The target was an endolysin, with the sequence: PENLVVYNDGADQRAAEYLADRLACPTINNARKFDYSNVKNVYAVGGNKEQYTSYLTTLIAGSTRYTTMQAVLDYIKNLK

The starting binder was a nanobody, numbered here sequentially along its chain: QVQLQESGGGLVQAGGSLRLSCAKSGRTFRLYEMGWFRQAPGKEREFVAAINWGSGSTNYADSVKGRFTILRDKGMNTAYLQMNSLEPEDTAVYYCAAMVYDGSPHVLNYFWGQGTQVTVSS

Here is the predicted structure of the unmutated complex.
């Protein structure tokens, strides 16, 4: 796929789904083993950069689920 | 927009040294960190080292601590990875990465180099 949205836990799943809906792409839980080499843009939602080991294009995360959700909504609003 | 030019890879005997370079070009509003990841055949890409562009604070994977040193030259917009005491297990493609804030402290964009092969023979 061109885009894929990755999240770590249930607290960030809703935020990930909003971004995925805006990008018209699927979501995946980071715990699931997956080969990201065929994905052009990998968007991670929530957590921190150390939790994601490869192929990221963009990480969107705040210190809480609420700041992460706000950051996602702001990102979506500014997309063209 | 951000482009990374990597150099310094090659073939070296165990116990030897190599220095990787990664020069950043293109307009960057806020560079957070530069670093290296590596990927051996059949393995996932793994973190190696990173340096915070402002503070100079460094972070290393446990497998390379004491052997590798990451450095930056802000004037040249270049990061360097000095790799000493190389072991066959260090054989991998090494990818430079630049992490840039996208106008928000909560959004990091990743820019990746093309990779450079490092091969350590026994």
């Amino acid at each position: 796929p061109e885009n894929l949205v990755v999240y770590n836990d249930g607290a960030d799943q809703r935020a990930a789904e909003y971004l995925a809906d805006r990008l018209a792409c699927p979501t995946i839980n980071n715990a699931r083993k997956f080969d990201y080499s065929n994905v052009k843009n990998v968007y991670a939602v929530g957590g921190n950069k150390e939790q994601y080991t490869s192929y990221l294009t963009t990480l969107i995360a705040g210190s809480t689920r609420y700041t992460t959700m706000q950051a996602v909504l702001d990102y979506i609003k500014n997309l063209k | 927009q951000v482009q990374l030019q990597e150099s310094g890879g090659g073939l070296v005997q165990a116990g030897g040294s190599l220095r990787l370079s990664c020069a950043k070009s293109g307009r960057t509003f806020r560079l957070y960190e530069m670093g290296w990841f590596r990927q051996a055949p059949g393995k996932e890409r793994e973190f190696v080292a990173a340096i915070n562009w402002g503070s100079g604070s460094t972070n290393y994977a446990d497998s390379v601590k004491g052997r590798f040193t990451i450095l930056r030259d802000k004037g040249m917009n270049t990061a360097y990875l000095q790799m000493n005491s190389l072991e066959p297990e260090d054989t991998a493609v090494y990818y430079c990465a630049a992490m840039v804030y996208d106008g928000s402290p909560h959004v990091l964009n990743y820019f990746w180099g093309q990779g450079t092969q490092v091969t350590v023979s026994s």

All structures, and all changes in binding, came from calculation rather than experiment.

The first step made the swap E33H in CDR1 of the starting design, which served as the baseline. The binder's Glu33 had formed a salt bridge with Lys49, on a helix of the target. Predicted affinity was far lower, and the variant could not be placed reliably on the target. Histidine is mostly neutral, so the loss of a negative partner for the lysine was the likely cause.

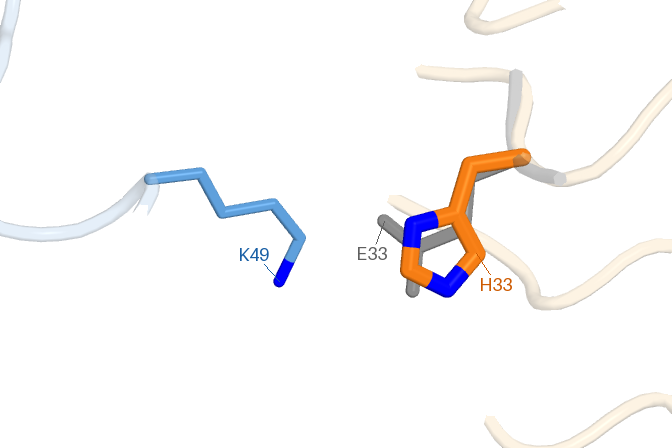
The E33H swap beside target Lys49, overlaid on the baseline pose, with the old side chain gray, the new one orange and target residues blue. Each close-up shows one of several predicted models, with close polar atoms joined by dashes; some don't hold up in repeat predictions, and the text doesn't count them.

Step 2 tried H106V in CDR3, where His106 lay against the target's Ala61, Gly62 and Ala71 and hydrogen-bonded to the Ala61 backbone through both its main chain and its ring. Predicted binding was essentially unchanged. Valine kept the same neighbors and the main-chain bond, suggesting that the ring's hydrogen bond contributed little.

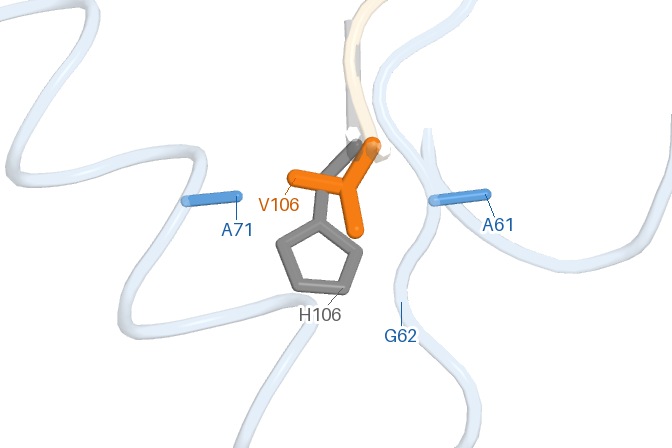
The H106V swap with target Ala61, Gly62 and Ala71.

In step 3, Y32D replaced a CDR1 tyrosine that rested against the target's Lys49. The swap was favored by the calculation and entered the baseline. Asp32 only grazed the lysine, while the binder's Tyr110 gained contact with it and Leu108 lost its packing against target Leu59. Added negative charge near Lys49 may have helped, although no new salt bridge appeared.

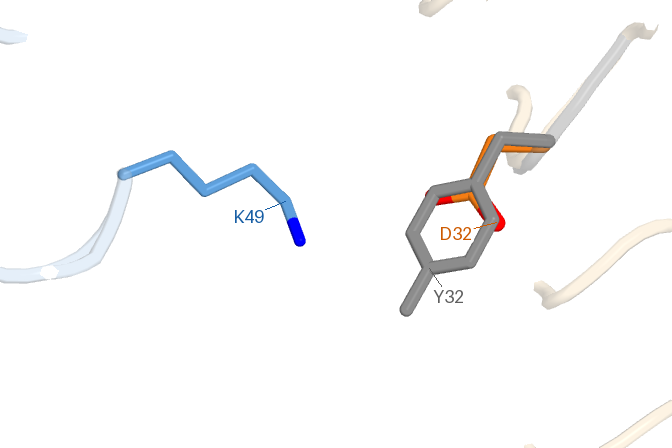
The Y32D swap with target Lys49.

Step 4, V107Y, enlarged a CDR3 valine that sat against the target's Ile60 and Tyr75. This variant was predicted to bind much worse. No dependable binding mode emerged, so there were no contacts to explain why the tyrosine fared poorly in this background.

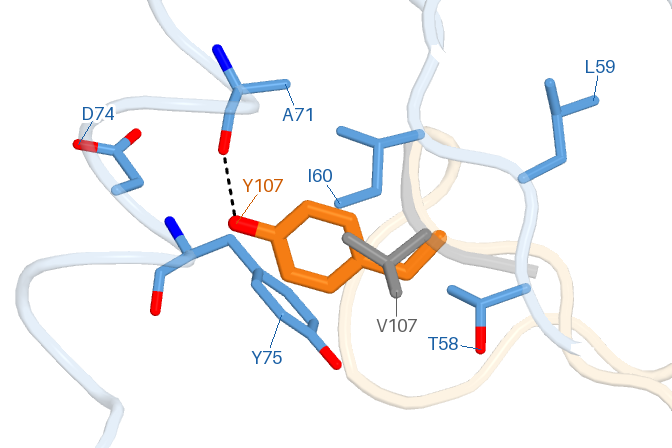
The V107Y swap with target Thr58, Leu59, Ile60, Ala71, Asp74 and Tyr75.

Step 5 repeated H106V, now with Asp32 present; His106 still touched the target's Ala61, Gly62 and Ala71. The calculation again showed no real preference, and histidine stayed. Valine preserved those contacts and the main-chain bond to Ala61, though the binder's Tyr110 no longer reached target Lys49. The backbone at position 106 seemed to matter more than the ring.

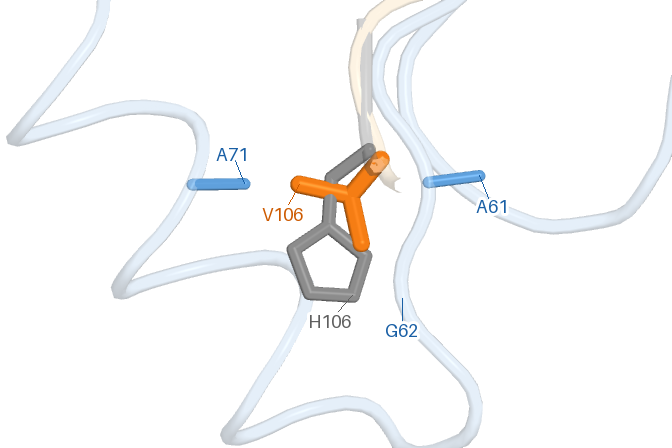
The H106V swap in the Asp32 background, with target Ala61, Gly62 and Ala71.

Step 6 introduced Y110Q in CDR3. Tyr110 had touched the target's Lys49, Leu56 and Thr57, and shared a main-chain hydrogen bond with Thr57. The swap was predicted to improve binding and was carried forward. Gln110 kept only the Thr57 contacts, but the binder's Asp32 now formed a salt bridge with Lys49, despite lying near the like-charged target Glu50, and Glu33 also packed against the lysine. Removing the ring may have let the acidic pair close in, outweighing the loss of some framework contacts with target Ser54 and Tyr55.

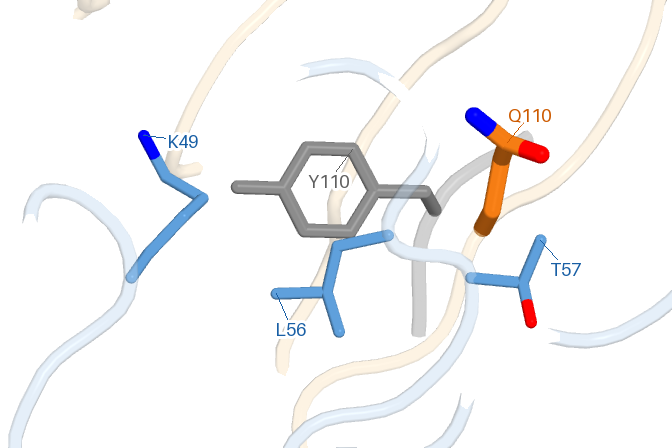
The Y110Q swap with target Lys49, Leu56 and Thr57.

In step 7, D32S took away the aspartate that paired with the target's Lys49 and sat near Glu50. The calculation strongly disfavored it. Ser32 found no consistent partner, and the nanobody shifted, rearranging its framework contacts and bringing its Glu33 near target Glu50. Since serine is also small, the value of aspartate probably lay in its charge.

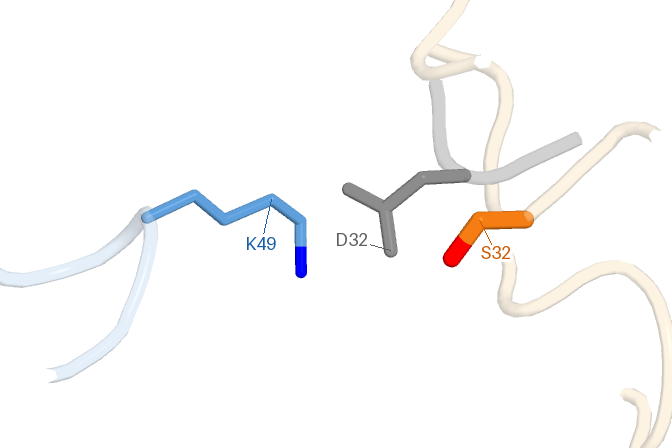
The D32S swap with target Lys49.

Step 8 tested V107T, exchanging the valine that touched the target's Ile60 and Tyr75 for a polar residue of similar shape. Predicted affinity was much lower. Thr107 still met Tyr75 but lost Ile60, so a hydroxyl at such short reach was presumably a poor substitute for a methyl group against this nonpolar patch.

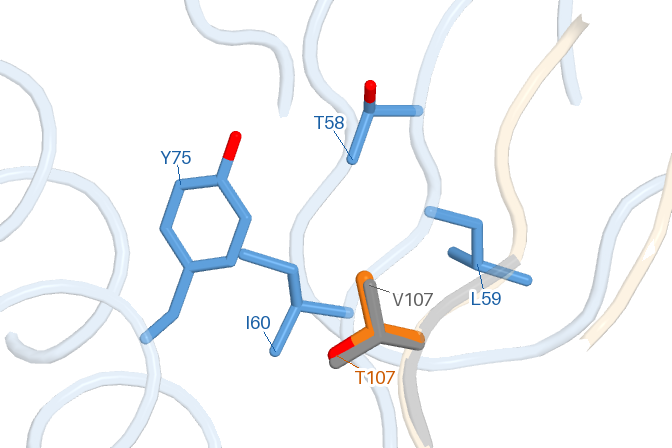
The V107T swap with target Thr58, Leu59, Ile60 and Tyr75.

Step 9 combined two CDR3 swaps, L108I/N109F. Leu108 had lain against the target's Lys49 and Leu59, with a main-chain hydrogen bond to the latter, and Asn109 had hydrogen-bonded to target Thr58. The pair was predicted to impair binding severely, and the complex could not be modelled with confidence. Altered branching at 108 or the loss of a polar partner for Thr58 could have been responsible, but the two were not separable.

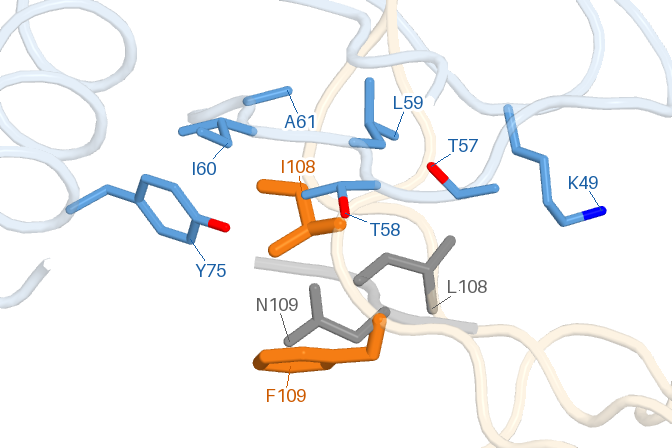
The L108I/N109F swaps overlaid on the baseline pose, with target Lys49, Thr57, Thr58, Leu59, Ile60, Ala61 and Tyr75.

Step 10 made V107Y/Q110R, replacing the valine against the target's Ile60 and Tyr75 and the glutamine against Thr57. The double variant was predicted to bind better and became the baseline. Tyr107 lay against Ile60, Ala71 and Tyr75 and hydrogen-bonded to the backbone of the latter two. Arg110 kept the Thr57 contacts and added hydrogen bonds to the target backbone at Ser54 and Leu56. The binder's Asn52 also gained a hydrogen bond to target Glu50, and its Met99 reached Thr57. Both new side chains plausibly helped anchor CDR3, but neither could be credited alone. Given step 4, the tyrosine's effect appeared to depend on the residue at 110.

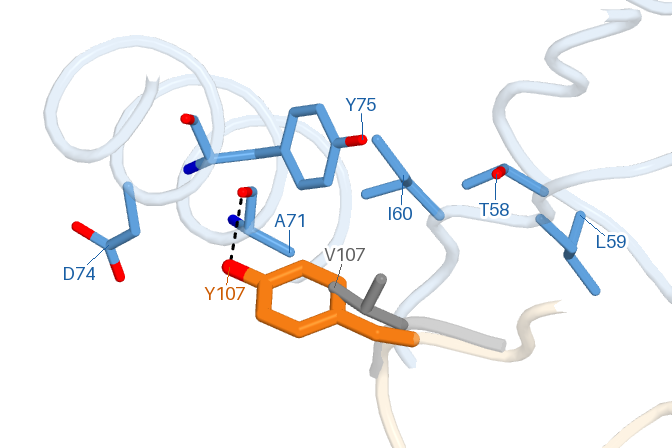
The V107Y swap with target Thr58, Leu59, Ile60, Ala71, Asp74 and Tyr75.

Step 11, Y107H, put a smaller ring in place of the tyrosine spanning the target's Ile60, Ala71 and Tyr75. The calculation rated the two about equally, and tyrosine remained. His107 touched Ile60, Asp74 and Tyr75 and kept the hydrogen bond to the Ala71 backbone. Either ring could apparently combine packing with hydrogen bonding here.

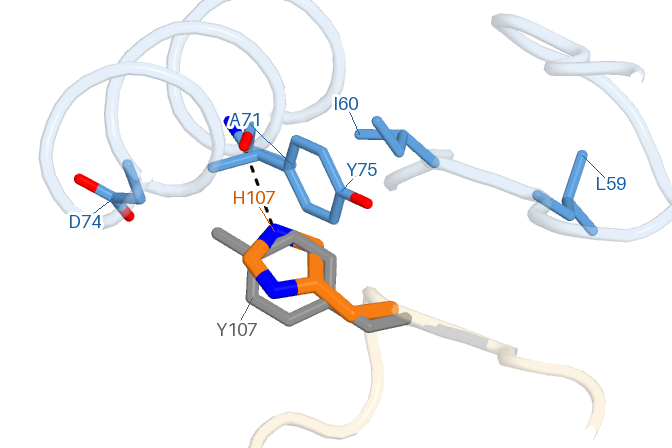
The Y107H swap with target Leu59, Ile60, Ala71, Asp74 and Tyr75.

In step 12, L108Y replaced the leucine that lay against the target's Lys49 and Leu59. This was heavily disfavored by the calculation. Tyr108 kept the same partners, and the binder's Pro105 gained contact with target Ala71. However, the binder's Glu33 lost its packing against Lys49, Asn52 its bond to Glu50, and Met99 its contact with Thr57. The bulkier ring may have pushed neighboring parts of the interface apart.

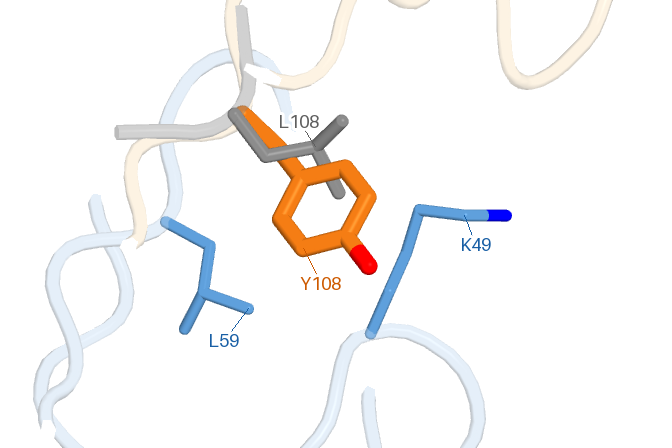
The L108Y swap with target Lys49 and Leu59.

Step 13 made Y107I/L108G, removing the ring against the target's Ile60, Ala71 and Tyr75 along with the leucine against Lys49 and Leu59. Predicted affinity was lower. Ile107 touched only Tyr75, Gly108 retained only the main-chain bond to Leu59, and the binder's Met99 lost target Thr57. Thinner packing probably explained the result, though the share of each swap was unknown.

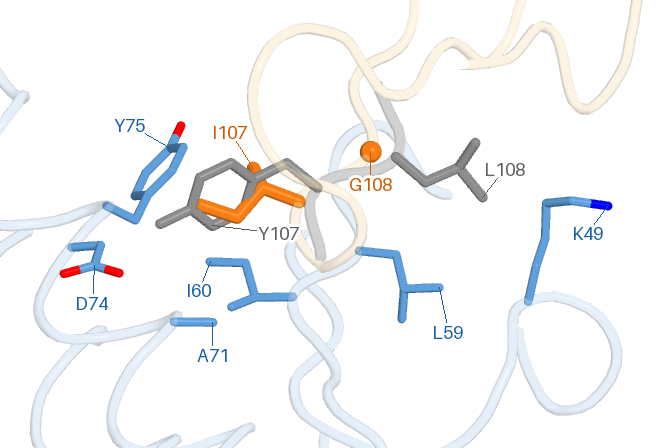
The Y107I/L108G swaps with target Lys49, Leu59, Ile60, Ala71, Asp74 and Tyr75.

Step 14 tried L108Q at the same leucine, whose partners were the target's Lys49 and Leu59. The swap was predicted to impair binding. Gln108 held on to Leu59 but not Lys49, which the binder's Asp32 now packed against, and Tyr107 lost its bond to the target's Tyr75 backbone. An amide was probably less suited than leucine to the hydrocarbon surfaces of Leu59 and the lysine's stem.

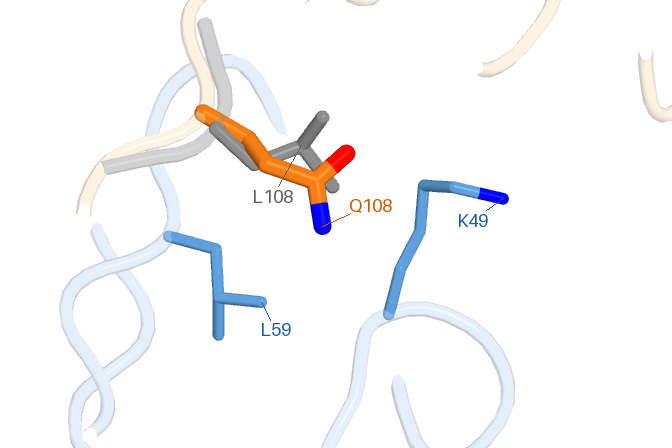
The L108Q swap with target Lys49 and Leu59.

Step 15, M99L, altered a CDR3 methionine in contact with the target's Lys49, Leu56 and Thr57. Predicted affinity hardly moved, and the baseline stood. Leu99 only brushed those residues, which suggested that close packing at this position was not essential.

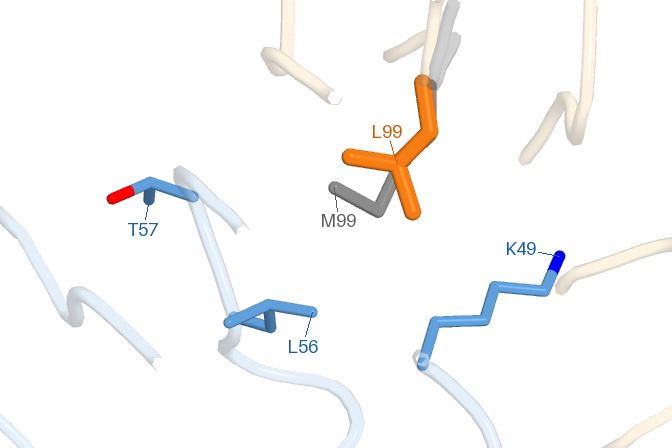
The M99L swap with target Lys49, Leu56 and Thr57.

Step 16 joined a CDR2 swap to one in CDR3, N59P/Y107G. The binder's Asn59 had hydrogen-bonded to target Ser54, while Tyr107 covered the target's Ile60, Ala71 and Tyr75. The variant was predicted to bind worse. Pro59 made no lasting contact, and Gly107 came only marginally near target Leu59. Losing the ring was a plausible cause, but proline's constraint on the backbone could also have contributed.

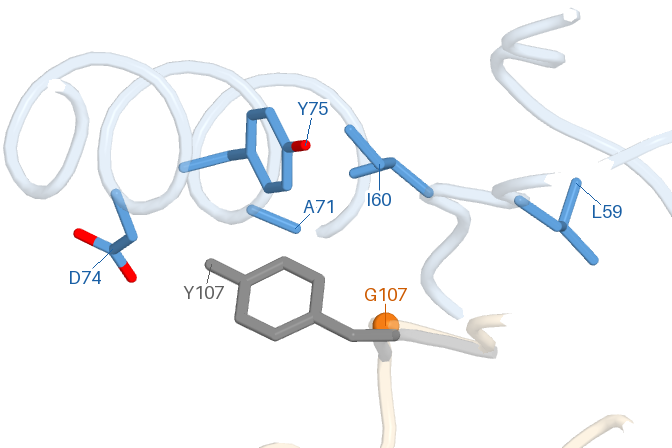
The Y107G swap with target Leu59, Ile60, Ala71, Asp74 and Tyr75.

In step 17, N59D/Y107D placed acids at the same positions, replacing the asparagine bonded to target Ser54 and the tyrosine against target Ile60, Ala71 and Tyr75. The calculation disfavored this by a wide margin. Asp59 scarcely reached Ser54, and Asp107 only skimmed the target's Leu59, Ile60 and Tyr75. A carboxylate beside a nonpolar patch and the target's Asp74 was likely costly, although that swap was not isolated.

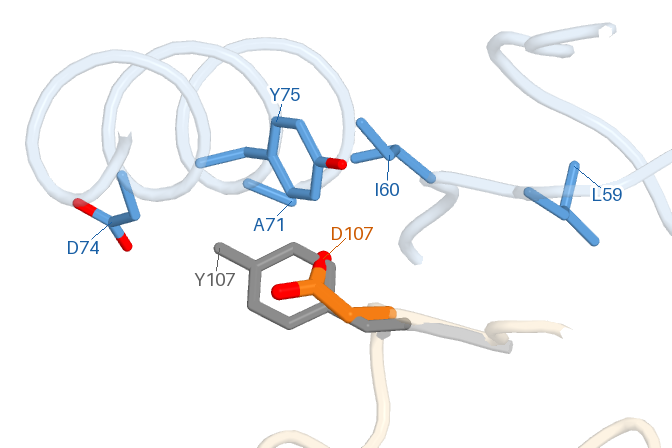
The Y107D swap with target Leu59, Ile60, Ala71, Asp74 and Tyr75.

Step 18, L108N, substituted a short amide for the leucine against the target's Lys49 and Leu59. It was predicted to bind far worse. Asn108 kept only the main-chain bond to Leu59, and the binder's Met99 lost target Leu56 and Thr57. As with glutamine, a polar group seemed unable to replace leucine's nonpolar packing.

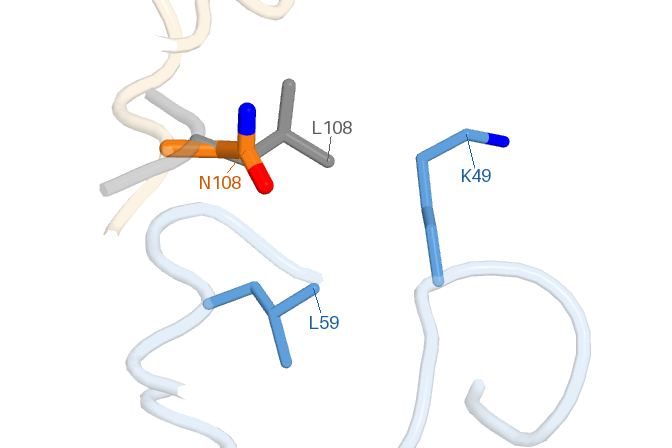
The L108N swap with target Lys49 and Leu59.

Step 19 made N59I, changing only the CDR2 asparagine that hydrogen-bonded to the target's Ser54. Predicted binding stayed about level, and the swap was not kept. The binder's Ile59 made only slight contact with Ser54, so the hydrogen bond appeared dispensable. This pointed toward position 107 as the main cause in steps 16 and 17, without excluding specific penalties for proline or aspartate at 59.

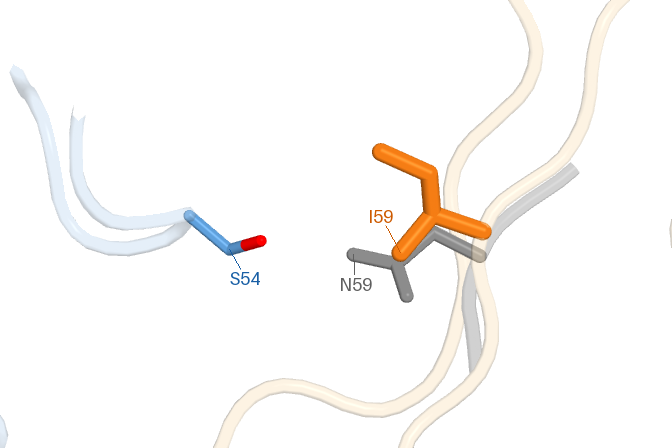
The N59I swap with target Ser54.

The best design was therefore the baseline from step 10, carrying Y32D/V107Y/Y110R. It had a confidently modelled interface and was predicted to bind far better than the start. Its sequence was: QVQLQESGGGLVQAGGSLRLSCAKSGRTFRLDEMGWFRQAPGKEREFVAAINWGSGSTNYADSVKGRFTILRDKGMNTAYLQMNSLEPEDTAVYYCAAMVYDGSPHYLNRFWGQGTQVTVSS

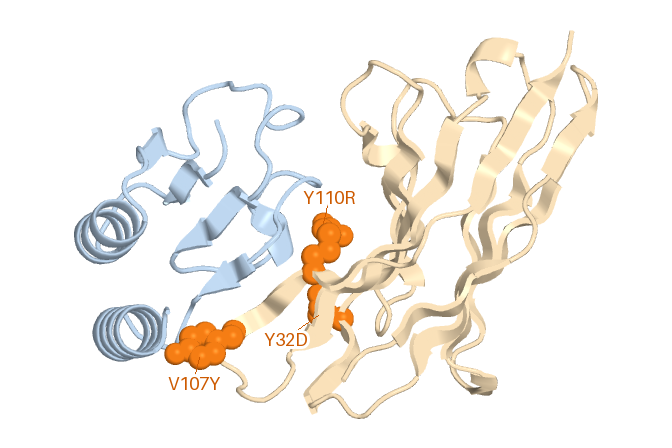
The final complex, with the target pale blue, the binder pale orange and the side chains that differ from the start as orange spheres.

Overall, the predictions favored a binder that met the target's Lys49 with acidic residues at 32 and 33, and whose CDR3 ran along target Thr57 to Ala61, making main-chain hydrogen bonds from positions 106, 108 and 110. Leucine was preferred at 108, against target Lys49 and Leu59. At 110, glutamine was favored over tyrosine, and arginine reached further to the target backbone. With that arginine present, tyrosine or histidine at 107 suited the patch formed by target Ile60, Ala71 and Tyr75. Asn109 bonded to target Thr58 but was never tested alone, while binder positions 59, 99 and 106 each tolerated an aliphatic replacement. The calculations argued against removing either acid, against polar or bulky residues at 108, and against small polar or acidic residues at 107, where even tyrosine was disfavored while 110 was also a tyrosine.